# Mutating a minibinder against a bacterial enzyme

The target is a bifunctional aldehyde dehydrogenase/enoyl-CoA hydratase from Alphaproteobacteria, and the sequence used here may be just one domain of it. The binding site spans helices, strands and loops, mixing hydrophobic surface with several arginines.

Target sequence: MKDVLRTTGFYFDEVEIGARFETRSRTVTEADLVGFCNLMWMTESLFTDTEHARDGAAAHGRVVPGVMVYAMAEGLLTHTMEGTGLAFLHADFSVKGPTFVGDTIHVEVEIIEARLTSRPGRGLVRSRNRVLKADGSECIVYEPLRMLRQLNATQ

Starting binder, 83 residues: MSFEELEELAEEMLRLLISPDYDPDNEKDLDKFEDIFDKILAYGVEDISEAMSNAAQNIMAKIKDPEKRMMVMINASRVIEDH

This is the structural model for those sequences.
Amino acid sequence: MKDVLRTTGFYFDEVEIGARFETRSRTVTEADLVGFCNLMWMTESLFTDTEHARDGAAAHGRVVPGVMVYAMAEGLLTHTMEGTGLAFLHADFSVKGPTFVGDTIHVEVEIIEARLTSRPGRGLVRSRNRVLKADGSECIVYEPLRMLRQLNATQ
Amino acid sequence: MSFEELEELAEEMLRLLISPDYDPDNEKDLDKFEDIFDKILAYGVEDISEAMSNAAQNIMAKIKDPEKRMMVMINASRVIEDH
């Protein structure tokens, strides 16, 4: 018999330091870029002008904003926090290379910290998230700190 | 507590998270966040989503930095899912 279908994300109790997983992939489309830039009022020619050159990238077209890659990565991770994610406390991300329309990305996650606070029913988890293109090159890297519900919470 | 007071707490929480001085690895800063968070959760689940959305929109209208706007959006969309 196969595994039971999962309907929630990870509880704090289920997380171990050193555990790793990957998300499914998503291809960045022109519609994604245009929609994101319009929504966020990011109208610089780097994002809106296909003839804009940046560090020899003219043949690839428009670069995707690092913050858009970050948003897409968080979207790819939503299922890991379904019903169990309580807060997203901090993350800075580092751009490691350009991302362009047409790139297919996914997220590789490693748990690097897991600890309780003085408050019951939840814990803090930090992971190292690498957003990767199909060829394995890094788009961004970030280390989000999240608050996850405990499975055996008394609340 | 009124819904308007809930919106004020939600805005306070979101502003804390984007403050340049906030460090969740600092115990006092973490306690500050957790105190606000607990007050919000005590209100009730049904109204928290609306309050967080309203607070996020108010803050984002004044923020030009896309990174900070995204952080606000992420927290507004995630804090509220209970059951």

All structures and binding outcomes here come from a computer model, and none has been measured. Each mutant is made from, and compared with, the baseline, meaning the best design so far.

## Mutant 1: D82G

Q: What is D82G predicted to do to target engagement?

A: Probably very little. Binder loop residue D82 has no stable contact, while glycine makes a backbone hydrogen bond with target G85. Some helix 4 packing is lost, perhaps offsetting that bond. The starting design remains the baseline.

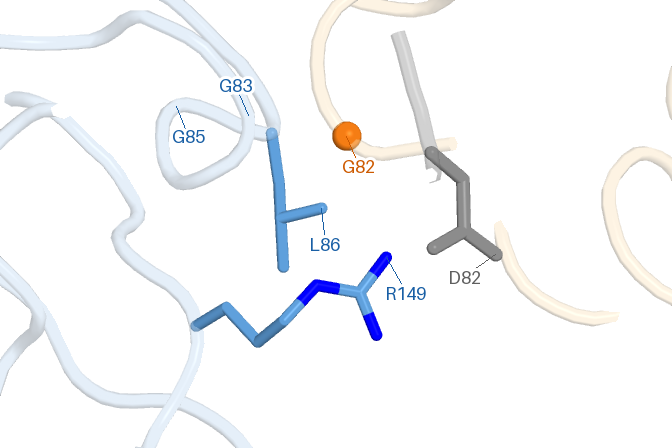
D82G near target G83, G85, L86 and R149, with the old side chain gray, the new one orange and target residues blue. In every panel, a dashed line is a polar contact in that particular model; the text goes by what most predictions agree on, which may be fewer bonds.

## Mutant 2: Y22L, D31Q and D38E

Q: After Y22L, D31Q and D38E, does predicted binding go down?

A: Yes, sharply. In binder helix 2, D31Q gives up a salt bridge and a backbone hydrogen bond to target R119. D38E keeps its bridges to target R119 and R122, and loop position 22 still only grazes target L89. Losing an acid beside an arginine may hurt, but the three effects cannot be separated here.

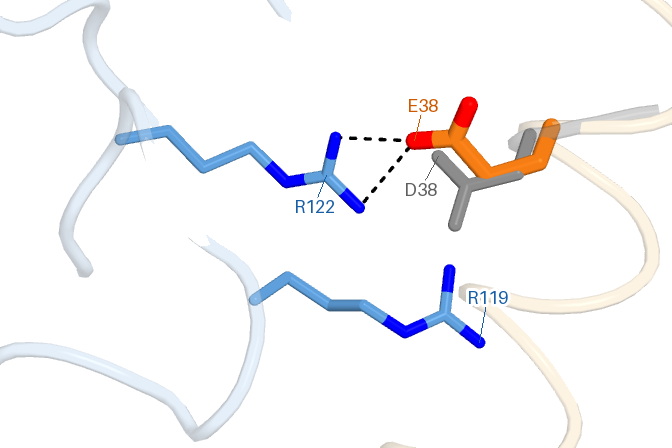
D38E beside target R119 and R122.

## Mutant 3: F33L

Q: Does F33L strengthen the binder's hold on the target?

A: No, predicted binding gets weaker. From binder helix 2, F33 rests against target A87, L89 and M147, while leucine finds no lasting contact. The smaller side chain probably cannot span this hydrophobic patch on the strands.

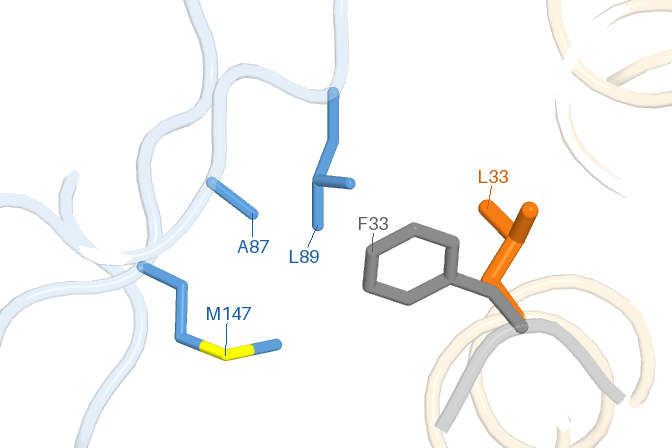
F33L beside target A87, L89 and M147.

## Mutant 4: L30D, M70F and R78Q

Q: Is combining L30D, M70F and R78Q beneficial, detrimental or neutral?

A: Strongly detrimental, the model predicts. In binder helix 2, L30D replaces hydrophobic packing against target L124 with a loosely placed charge. In helix 4, R78Q trades a salt bridge to target E74 for a hydrogen bond and moves its packing from target M81 to F88. M70F stays in its hydrophobic patch, exchanging target Y70 for M40. Any of the three could contribute.

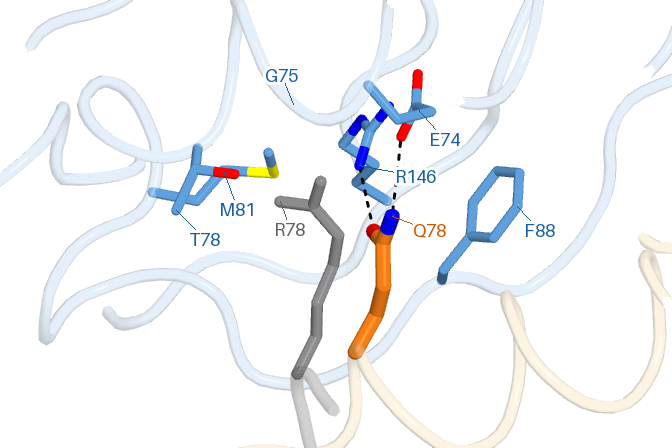
R78Q among target E74, T78, M81, F88 and R146.

## Mutant 5: Y22I, D38Y and D82E

Q: Can Y22I, D38Y and D82E together be regarded as beneficial?

A: No, they are predicted to be very detrimental. D38Y hydrogen-bonds and packs with target R122 but forfeits the salt bridges to R119 and R122. The binder's new I22 and E82 only brush the target. The lost charge is a plausible cause, though it is not isolated.

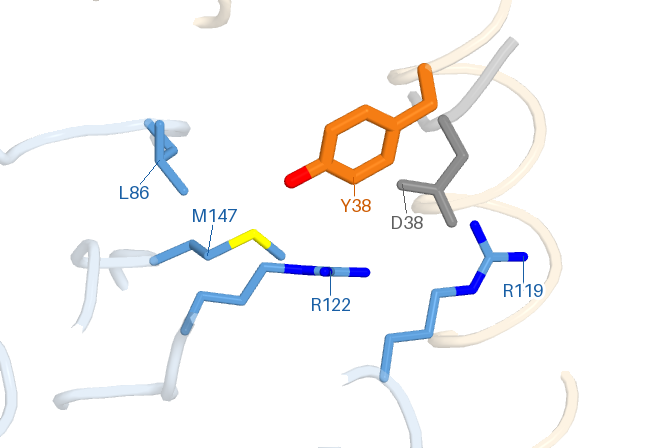
D38Y among target L86, R119, R122 and M147.

## Mutant 6: D38Q

Q: What should we expect from D38Q?

A: Probably weaker engagement. Neutral glutamine hydrogen-bonds to target R122, whereas aspartate forms salt bridges with both R119 and R122. With no other mutation involved, this suggests that polarity alone is not enough beside these two arginines.

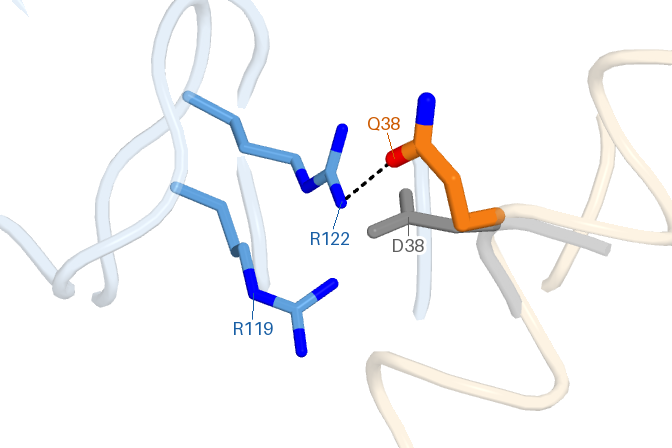
D38Q beside target R119 and R122.

## Mutant 7: Y22L

Q: With Y22L alone, does predicted binding drop?

A: Yes, it drops. Tyrosine and leucine both merely skim target L89, so the direct contacts do not explain the result. Contacts shift elsewhere, including binder P24 leaving target H90, which hints that the tyrosine helps position its loop.

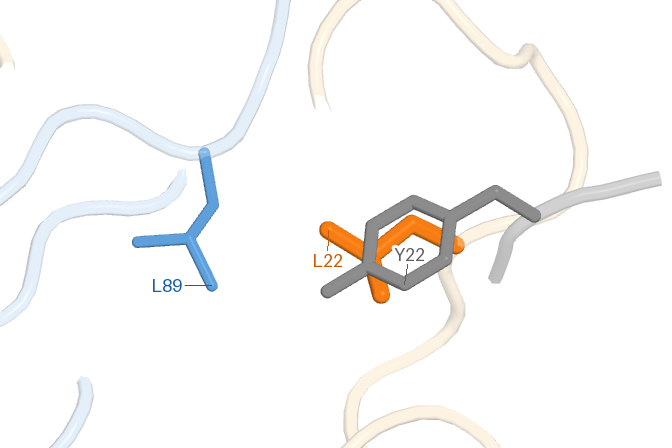
Y22L near target L89, with the old binder laid onto the new pose.

## Mutant 8: L17A, R69H and R78G

Q: Do L17A, R69H and R78G tighten the binder's grip?

A: No, modelled binding weakens. L17A, in binder helix 1, loses its packing against target L89. In helix 4, R69H largely withdraws from target M40, and R78G removes the bonds to target E74 and the contact with M81. All three side chains shrink, so the cost may be shared.

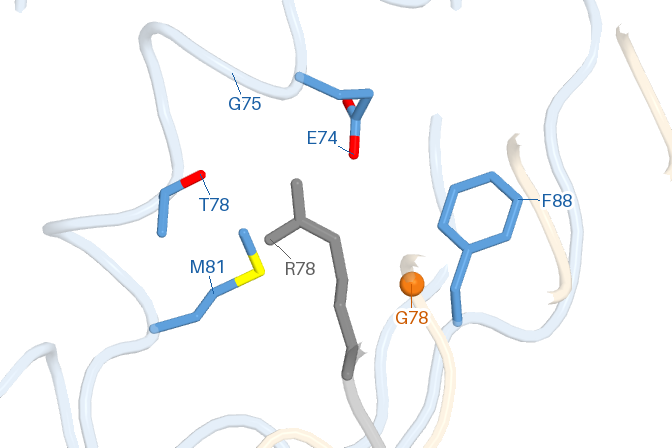
R78G among target E74, T78, M81 and F88.

## Mutant 9: F33V

Q: Which label fits F33V: beneficial, detrimental or neutral?

A: Detrimental, by prediction. Valine just reaches target L89 and loses A87 and M147. As with leucine, binder Y22 gains a hydrogen bond to the backbone of target L89 without rescuing the design. Both substitutes are hydrophobic, so the ring's size and shape probably matter.

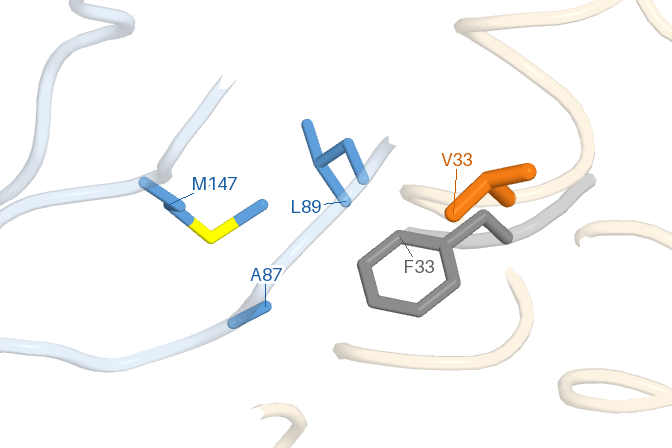
F33V beside target A87, L89 and M147.

## Mutant 10: R69K

Q: Does R69K count as beneficial for engagement?

A: No, it is predicted to be inconsequential. Lysine lies against target M40 just as arginine does. Both offer a long, flexible chain with a positive tip, which may make them interchangeable here. The mutation is not kept.

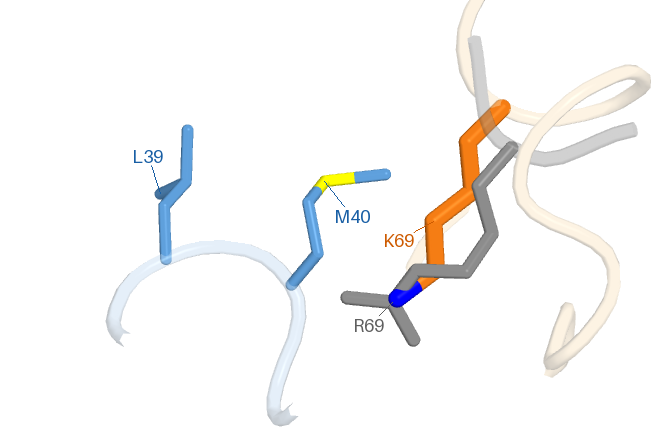
R69K beside target L39 and M40.

## Mutant 11: D38E

Q: What is the predicted consequence of D38E alone?

A: Probably weaker engagement. Glutamate retains the salt bridges to target R119 and R122 and even adds packing against R119, so the contacts offer no clear explanation. Its extra methylene may worsen the geometry or make the side chain costlier to hold still.

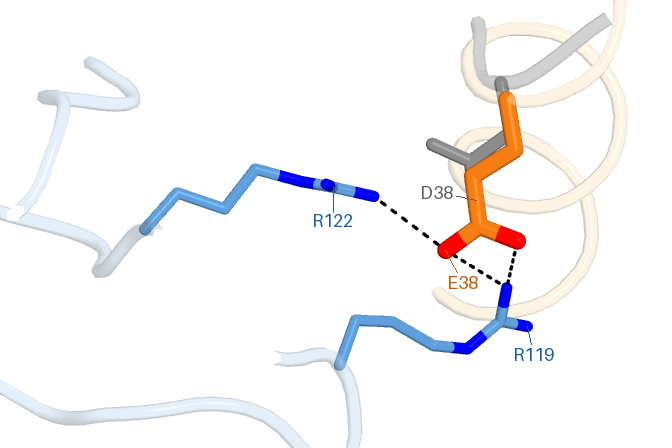
D38E beside target R119 and R122.

## Mutant 12: L30N

Q: After L30N, does computed binding fall?

A: Yes, it falls. Binder L30 sits against target L124, while asparagine makes only glancing contacts. Its neighbor, binder D31, also loses the salt bridge to target R119. Together with the mutant containing L30D, this suggests that small polar side chains suit this spot poorly.

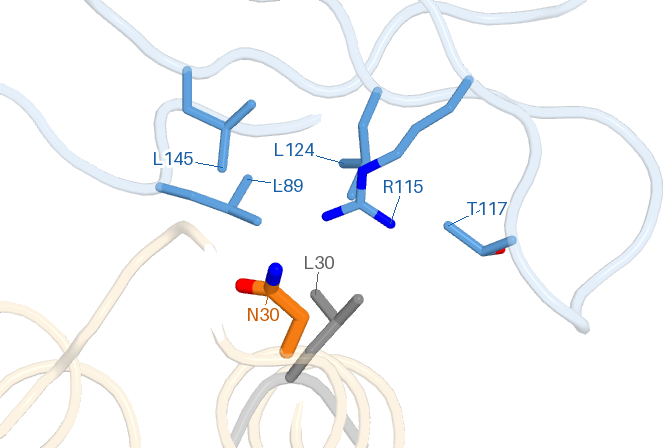
L30N among target L89, R115, T117, L124 and L145.

## Mutant 13: R69L, M70Y and R78D

Q: Do R69L, M70Y and R78D strengthen the hold on the target?

A: No, binding is expected to weaken. R69L keeps contact with target M40. M70Y leaves target F36, V67 and A71 for F88 and a hydrogen bond to E74. R78D loses the salt bridge to target E74 and lies against L86 instead. Both the vacated patch and the reversed charge could be responsible.

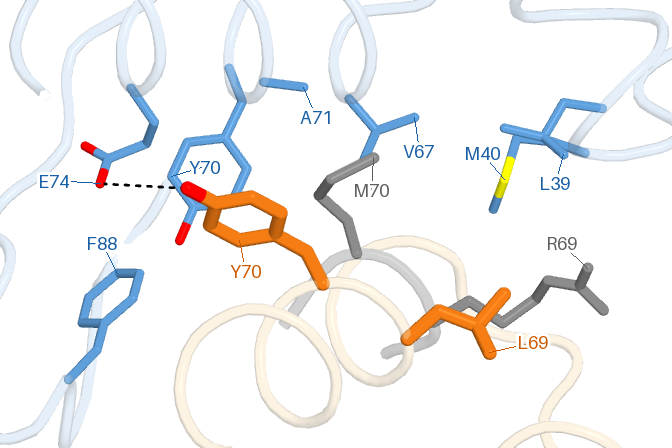
M70Y and R69L with target M40, V67, Y70, A71, E74 and F88.

## Mutant 14: E34D, E67F and E81R

Q: Are E34D, E67F and E81R together beneficial, detrimental or neutral?

A: Detrimental, according to the model. In binder helix 2, E34D keeps the salt bridge to target R122 but loses contact with T117 and M147, along with a backbone hydrogen bond to R119. E67F adds target V67 to its contact with F93, and E81R stays peripheral. The shorter acid is a reasonable suspect, though untested alone.

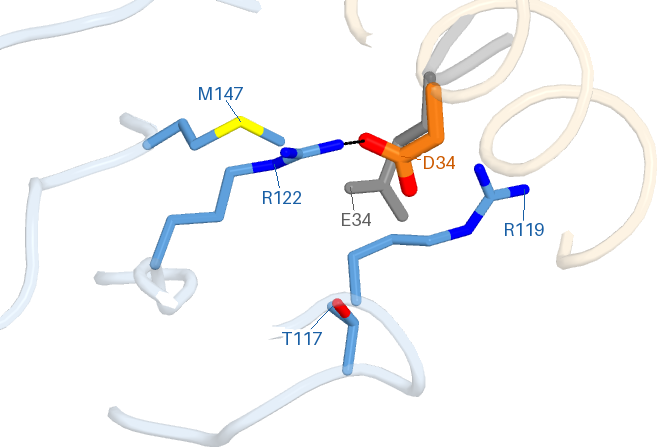
E34D among target T117, R119, R122 and M147.

## Mutant 15: N75M, I80A and E81Q

Q: Can N75M, I80A and E81Q be considered beneficial?

A: Yes, together they are predicted to be beneficial. In binder helix 4, N75M gives up a hydrogen bond to the backbone of target F88 but still packs against that residue. I80A turns a loop position with no stable contact into one that hydrogen-bonds to target L86, backbone to backbone. E81Q lightly touches target G85, and elsewhere binder E27 gains a salt bridge to target R115.

The binder's tail may settle better along the target strand, but no single mutation can take the credit. All three enter the new baseline.

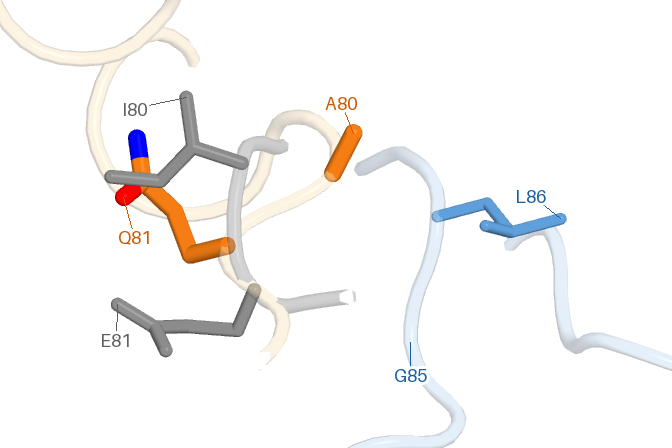
E81Q and I80A beside target G85 and L86.

## Mutant 16: M71Q

Q: How is M71Q expected to affect engagement?

A: It probably strengthens it. In binder helix 4, M71 leans on target Y70. Glutamine preserves that packing and adds a hydrogen bond to the same residue. Being similar in length but polar at the tip, it plausibly makes a better partner for tyrosine. M71Q joins the baseline.

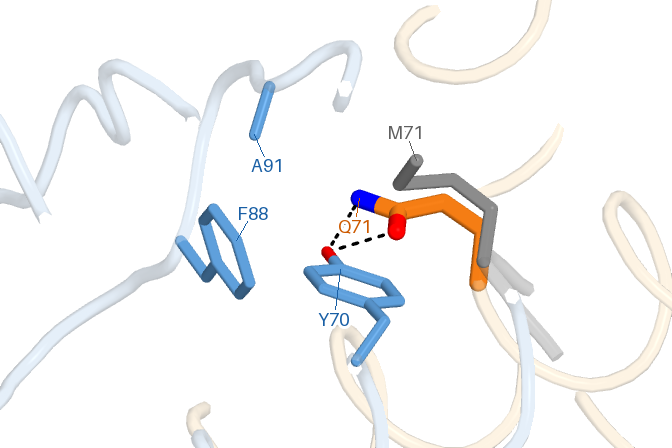
M71Q among target Y70, F88 and A91.

## Mutant 17: P24W, E27Q and D35W

Q: After P24W, E27Q and D35W, does predicted binding decline?

A: Yes, by a lot. In binder helix 2, D35W removes a salt bridge that this baseline makes to target R119, and binder D31 loses its own as well. E27Q neutralizes an acid whose contact with target R115 is now marginal. P24W adds packing against target L89 and a backbone hydrogen bond to R115, but sacrifices proline's rigidity. Lost charge or a disturbed loop may outweigh those gains. The baseline stands.

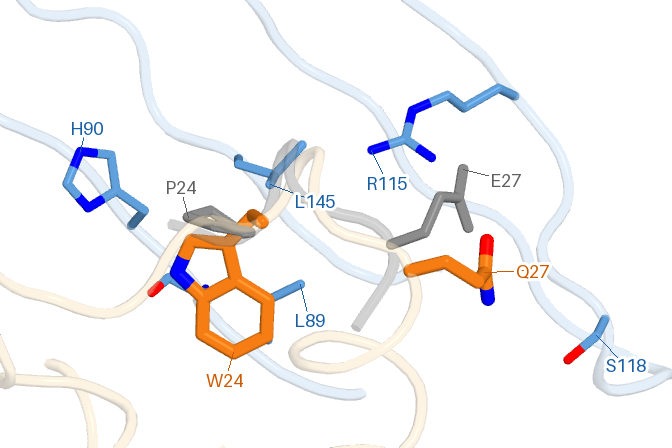
P24W and E27Q with target L89, H90, R115, S118 and L145.

## The design with M71Q, N75M, I80A and E81Q

The best design is mutant 16, which carries these four mutations. It is predicted to bind far better than the starting design, and its interface is modelled with confidence.

Final sequence: MSFEELEELAEEMLRLLISPDYDPDNEKDLDKFEDIFDKILAYGVEDISEAMSNAAQNIMAKIKDPEKRMQVMIMASRVAQDH

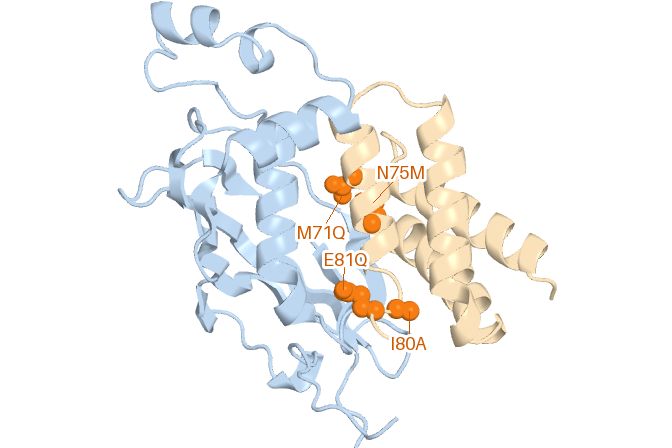
The final complex, with the target pale blue, the binder pale orange and the side chains that differ from the start as orange spheres.

## What this target wants from a binder

Facing target R119 and R122, the predictions favor acids on binder helix 2: D31, E34, D35 and D38. The evidence is cleanest at position 38, where both removing the charge and lengthening the side chain weaken predicted binding. Support for the others comes from combined mutations.

Over the target's strands, they favor large hydrophobic side chains, especially binder L30 and F33. Avoid small polar residues at 30 and smaller aliphatic ones at 33. Binder L17 and F37 also pack here, though neither is tested alone, and Y22 is worth keeping despite its light contact.

On binder helix 4, the favored arrangement has M70 in its hydrophobic patch, the untested I74 packed nearby and R78 paired with target E74. Every combination that replaces binder M70 or R78 fares worse. Position 69 accepts arginine or lysine, and position 71 does better with a glutamine that hydrogen-bonds to target Y70.

Finally, the predictions favor binder M75, A80 and Q81 as a set, with the methionine against target F88 and the tail's backbone bonded to target G85 and L86.